The target is a DUF2218 domain-containing protein from Phenylobacterium sp.: MRSSSTIVTDHSHLYMAQLCHHFVDGAVAVLRDREGRIAFEAGEVYLRSSPVTLMILAQAPEPEALSVLEQTVEDQLRRLAEREPDLDVEWRRAPQPVDARP

The starting binder is a nanobody: QVQLVESGGGLVQPGGSLRLSCAASGFTADGAIMGWFRQDPGKEREFVAALRWSSGRAAYADSVKGRFTISRDNAKNTLYLQMNNPKPEDTAVYYCARILDYFDVDDRDNYGYWGQGTQVTVSS

Residues are numbered sequentially along each chain, without antibody numbering. The site covers the target's strands around T6, V8, R48 and T53 and the adjoining loops, which carry V52, E84, D86, D88, E90 and R92. The nanobody meets it mainly through CDR2 and CDR3. All structures and binding outcomes here are computational estimates, and none has been measured.

## Variant 1

We begin with A to L at position 29 in CDR1, where the alanine makes no steady target contact. This variant is predicted to bind about as strongly as the starting design, which remains the working design. The leucine does not engage the target either.

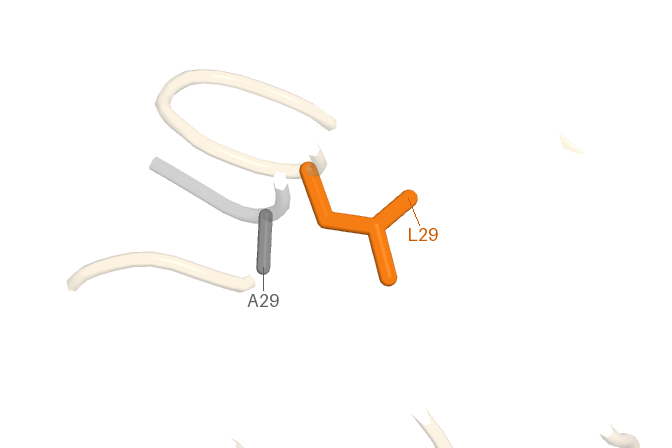
A to L at position 29, with no target residue near enough to draw; close-ups show the old side chain gray, the new one orange and target residues blue. Here and below, any dashes link polar atoms that lie close in one sampled model; the text follows the consensus of the predictions, so the two can differ.

## Variant 2

Next is D to L at position 104 in CDR3, where the aspartate forms a salt bridge with target R48. The prediction is improved binding, and L104 enters the working design.

The leucine lies against target R48, S49, S50 and T53, and the pose shifts. Binder S55 takes over from S54 in hydrogen bonding to target D88, while binder F103 and D106 gain hydrogen bonds to target T6 and S50. This patch probably rewards nonpolar coverage more than an exposed ion pair.

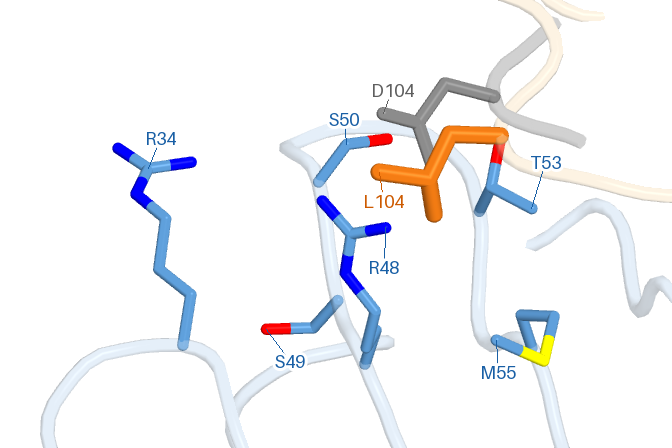
D to L at position 104, with target R48, S49, S50 and T53.

## Variant 3

This variant combines A to W at position 58 in CDR2 with R to K at position 98 in CDR3. The alanine grazes target V8, and the arginine has no steady target contact. The result is predicted to be a far looser binder, so both edits are dropped. No reliable pose emerges. The tryptophan may be too bulky, but the edits cannot be separated.

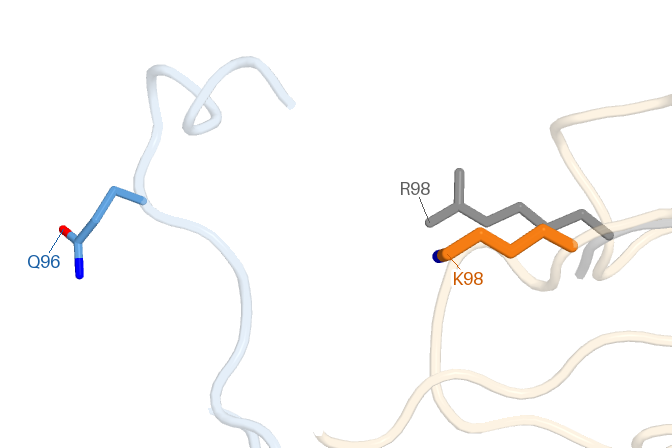
R to K at position 98, with target Q96.

## Variant 4

The edit is R to L at position 57 in CDR2. The arginine rests on target V8, hydrogen bonds to its backbone and forms salt bridges with target E84 and D86. This variant is expected to bind far more weakly, and R57 stays. Again the pose is uncertain. Leucine can neither donate a side-chain hydrogen bond nor complement the acidic loop, which likely explains the loss.

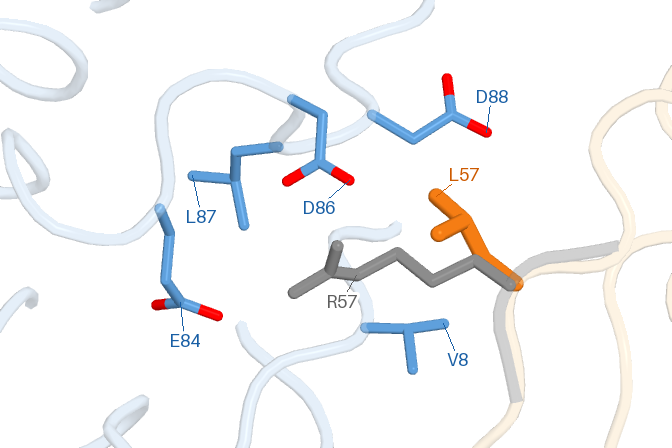
R to L at position 57, overlaid on the earlier pose, with target V8, E84 and D86.

## Variant 5

Here R to S at position 98 accompanies L to I at position 104. The arginine has no steady target partner, while the leucine covers target R48, S49, S50 and T53. Modelled binding is impaired, and neither edit is kept. The serine stays clear of the target, and the isoleucine misses target S50. Its branching may fit less well, or R98 may help shape CDR3.

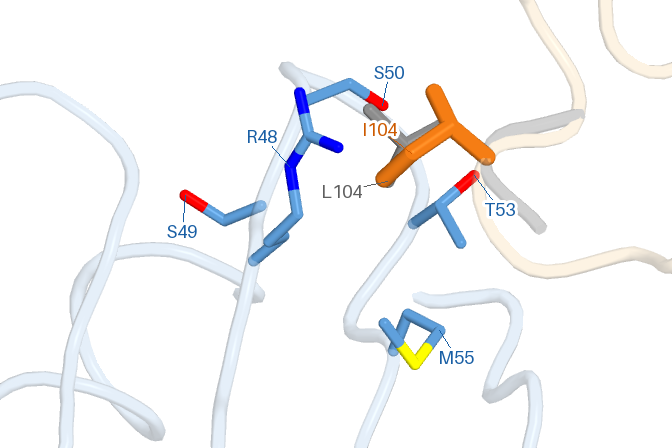
L to I at position 104, with target R48, S49, S50 and T53.

## Variant 6

Now comes F to D at position 103 in CDR3, where the phenylalanine's steady contact is a backbone hydrogen bond to target T6. The result is predicted to be a much tighter binder, and D103 joins the working design.

The aspartate keeps that bond, contacts target M55 and forms a salt bridge with target R48. The likely gain is that R48 has a charged partner again, while binder L104 still packs against it.

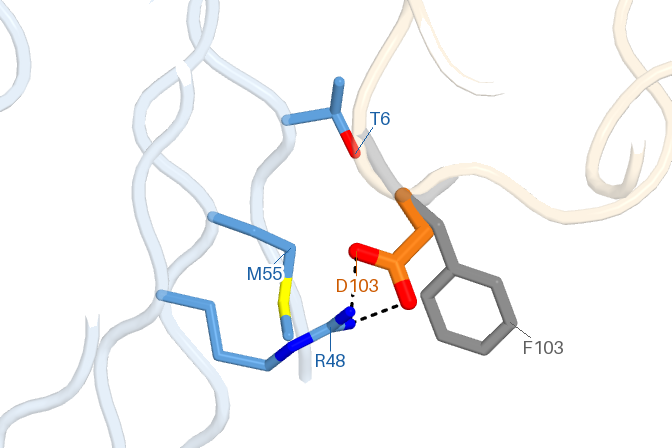
F to D at position 103, with target T6, R48 and M55.

## Variant 7

The edit is G to Q at position 31 in CDR1, where the glycine only brushes target R92. Predicted binding is about as strong as before, so G31 stays. The glutamine hydrogen bonds to target R92, but a peripheral bond may be worth little more than the bonds to water it replaces.

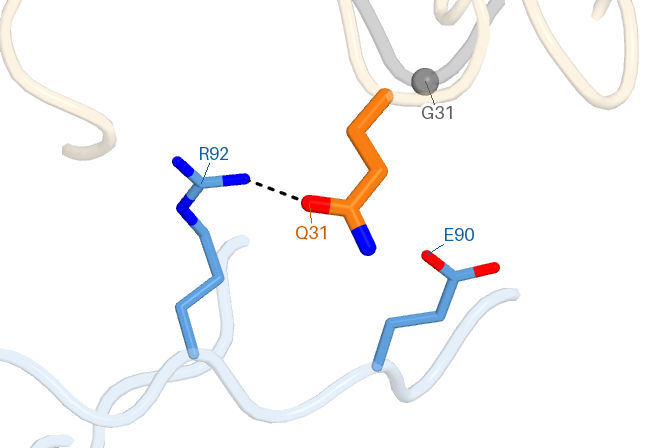
G to Q at position 31, with target E90 and R92.

## Variant 8

Next is S to N at position 55 in CDR2, where the serine hydrogen bonds to target D88. Computed binding is essentially unaltered, and the serine is retained. The asparagine loses the bond and merely skims target D86 and D88, suggesting that this bond contributes little.

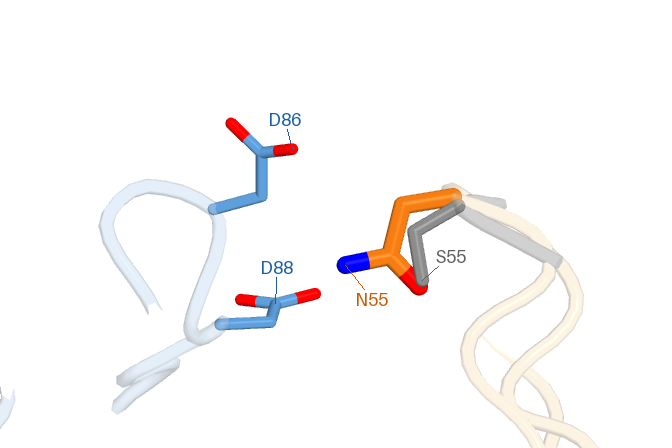
S to N at position 55, with target D86 and D88.

## Variant 9

We turn to A to N at position 59 in CDR2, where the alanine sits against target V52. This is predicted to be a looser binder, so A59 stays. The asparagine keeps that contact and adds hydrogen bonds to target D10 and the backbone of target T9. The contacts do not explain the decline, though burying a polar amide beside a valine may carry a cost.

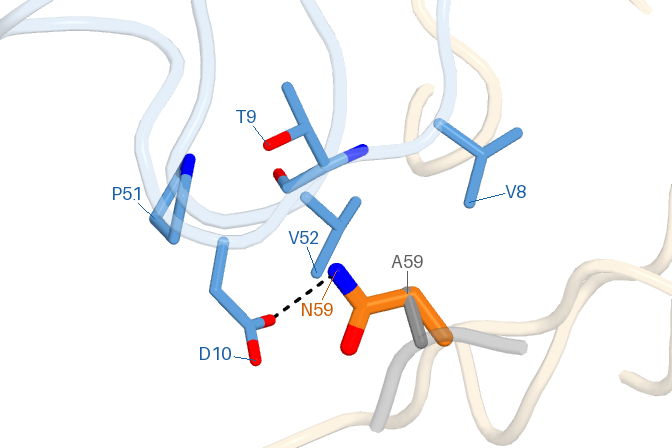
A to N at position 59, with target T9, D10 and V52.

## Variant 10

This variant pairs S to R at position 54 in CDR2 with V to I at position 105 in CDR3. The serine now has no steady contact, and the valine makes a backbone hydrogen bond to target T53. The variant is expected to bind more strongly, and both edits are carried forward.

The arginine forms a salt bridge with target E90. The isoleucine keeps the backbone bond and packs against target V8, V52 and T53. Charge pairing and fuller nonpolar packing could each help, but neither edit is tested alone.

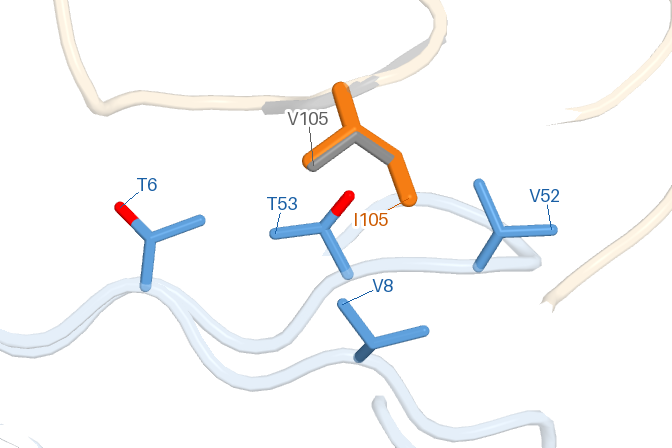
V to I at position 105, with target V8, V52 and T53.

## Variant 11

The edit is Y to D at position 102 in CDR3. The tyrosine leans on target R92 and bonds through its backbone to target T6. The prediction is roughly unchanged binding, so Y102 remains.

The aspartate hydrogen bonds to target S4 and T6 and forms a salt bridge with target R92, while binder D103 loses touch with target M55. The polar gains may simply offset the lost packing.

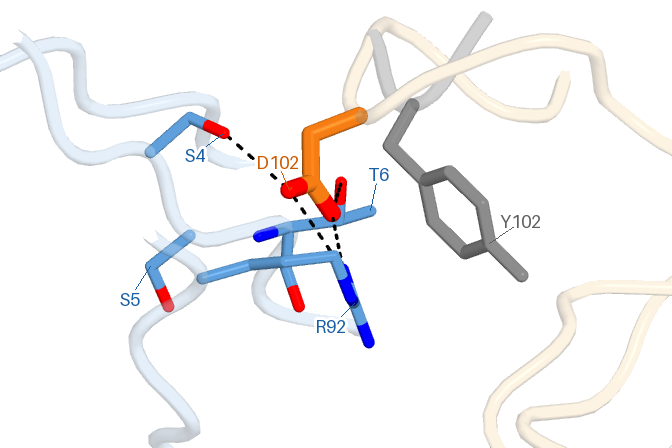
Y to D at position 102, with target S4, T6 and R92.

## Variant 12

Next is D to Y at position 30 in CDR1, where the aspartate has no steady target contact. This is modelled as about as tight a binder as the working design, and the edit is left out. The tyrosine finds no partner either, so the position appears to lie outside the interface.

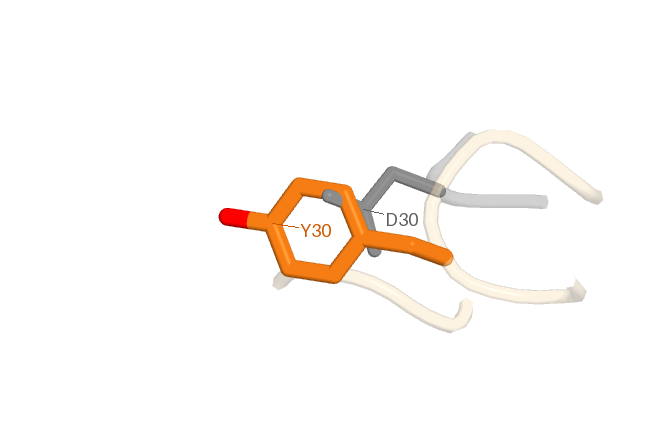
D to Y at position 30, with no target residue near enough to draw.

## Variant 13

Here the edit is L to D at position 104, replacing the leucine that spans target R48, S49, S50 and T53. This variant is predicted to bind far more weakly, and L104 stays.

The aspartate pairs with target R48 but gives up the packing. Binder D103 also loses target M55, and binder D106 loses its bond to target S50. With D103 already serving R48, another carboxylate probably adds little and may repel its acidic neighbours.

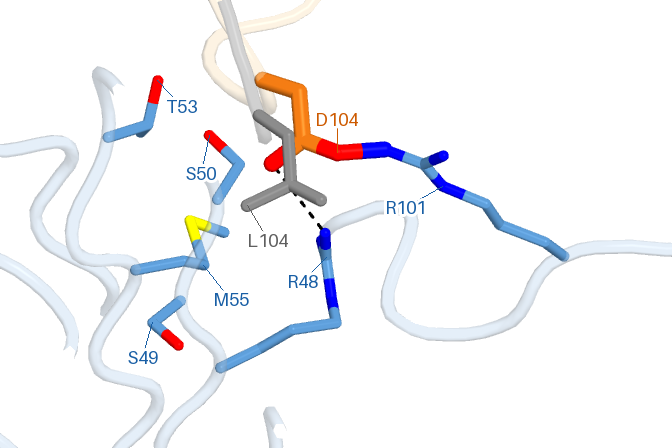
L to D at position 104, with target R48, S49, S50 and T53.

## Variant 14

This variant combines D to F at position 103 with I to V at position 105. The aspartate contacts target T6, R48 and M55, and the isoleucine target V8, V52 and T53. Computed binding is severely impaired, and neither edit is kept.

The backbone bonds and the contact with target M55 survive, but the R48 salt bridge and the isoleucine's packing are gone. Variant 6 suggests that position 103 accounts for much of the loss; the share from position 105 is unknown.

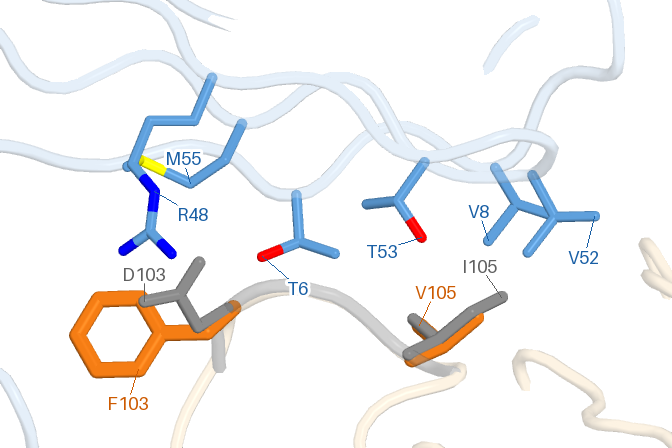
D to F at position 103 and I to V at position 105, with target T6, V8, R48, V52, T53 and M55.

## Variant 15

Now R to W at position 54 comes with R to Y at position 57. Binder R54 pairs with target E90, while R57 pairs with target E84 and D86 and rests on V8 and L87. The result is predicted to be a looser binder, so both arginines stay.

The tryptophan hardly reaches target D88, and the tyrosine lies against target E84, D86 and L87 without salt bridges. Aromatic bulk seems a poor substitute for positive charge here, although the edits cannot be weighed separately.

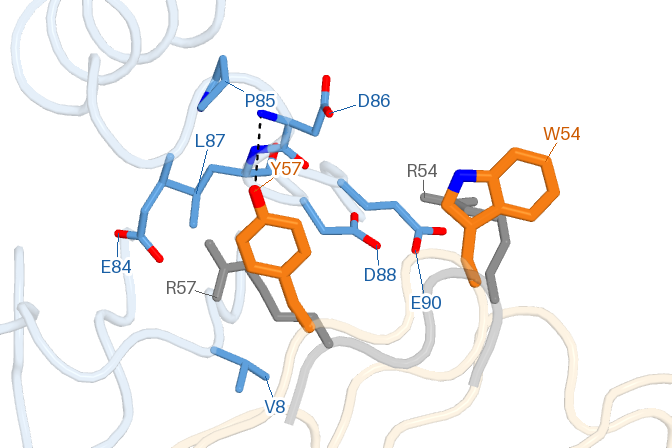
R to W at position 54 and R to Y at position 57, with target E84, D86, L87, D88 and E90.

## Variant 16

The edits are Y to S at position 102 and D to I at position 103. Both old residues make backbone bonds to target T6; the tyrosine also touches target R92, and the aspartate target R48 and M55. This variant is expected to bind much more weakly and is set aside.

The serine keeps its backbone bond but loses R92. The isoleucine retains only M55, leaving R48 without its salt bridge. Either edit could contribute.

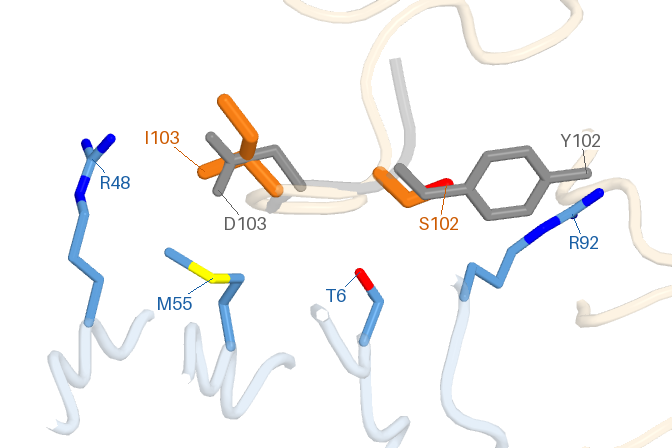
Y to S at position 102 and D to I at position 103, with target T6, R48, M55 and R92.

## Variant 17

Next is D to L at position 103 alone, replacing the aspartate that contacts target T6, R48 and M55. The prediction is greatly impaired binding, and D103 stays. The leucine keeps only the backbone bond to T6. It is close to aspartate in size and branching, so the missing charge is the likely cause, consistent with the phenylalanine and isoleucine variants.

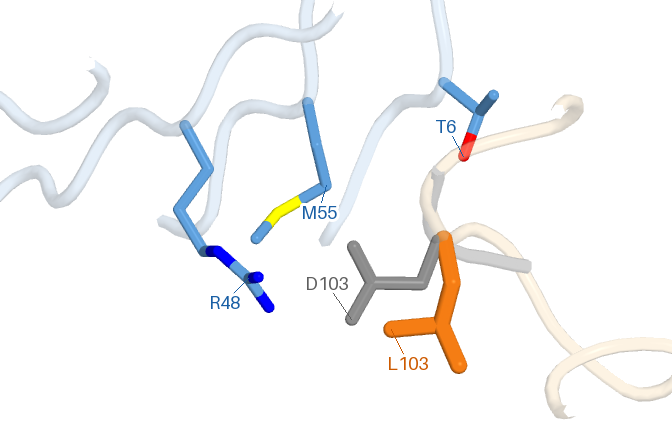
D to L at position 103, with target T6, R48 and M55.

## Variant 18

The edit is D to E at position 106 in CDR3, where the aspartate hydrogen bonds to target S50 and rests on V52. This is modelled as a looser binder, so D106 is retained.

The glutamate keeps those contacts and adds a hydrogen bond to target T53, and binder Y102 gains one to target R92. However, binder L104 loses target R48 and S49, and binder D103 loses target M55. The longer side chain probably nudges CDR3 out of its best fit.

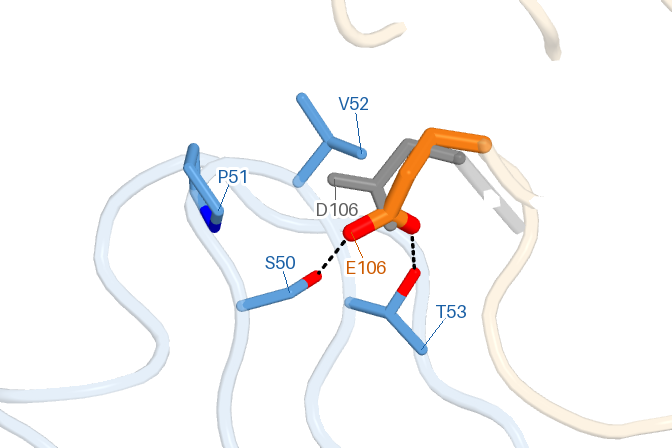
D to E at position 106, with target S50, V52 and T53.

## What the target favors

The best design is variant 10, which carries R54, D103, L104 and I105. It has a confidently modelled interface and is predicted to bind far more strongly than the starting nanobody.

Its sequence is: QVQLVESGGGLVQPGGSLRLSCAASGFTADGAIMGWFRQDPGKEREFVAALRWRSGRAAYADSVKGRFTISRDNAKNTLYLQMNNPKPEDTAVYYCARILDYDLIDDRDNYGYWGQGTQVTVSS

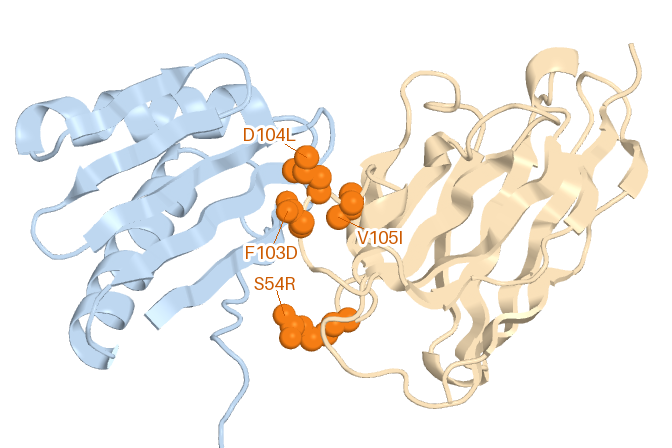
The final complex, with the target pale blue, the binder pale orange and the side chains that differ from the start as orange spheres.

The predictions favor a CDR3 with aspartate at 103 to pair with target R48 and leucine at 104 to cover the stretch from target R48 to T53. A short acidic side chain suits 106, beside target S50. Isoleucine at 105 fits against target V8 and V52, though its benefit is seen only together with R54. Backbone hydrogen bonds to target T6 and T53 hold the loop against the strands, and 102 accepts tyrosine or aspartate near target R92.

In CDR2, the predictions favor positive charge facing the target's acidic loop, most clearly R57 against E84 and D86. Binder R54 and the untested R52 extend that pairing to target E90 and D88. Alanine is preferred to asparagine at 59, while the edits tried at 55 and in CDR1 make little predicted difference.

The changes to avoid, by these predictions, are a nonpolar residue at 103, an acid at 104, a longer acid at 106, loss of the charge at 57 and, less certainly, bulk at 58. Extra hydrogen bonds alone are a poor guide, since several variants gain them with no predicted benefit.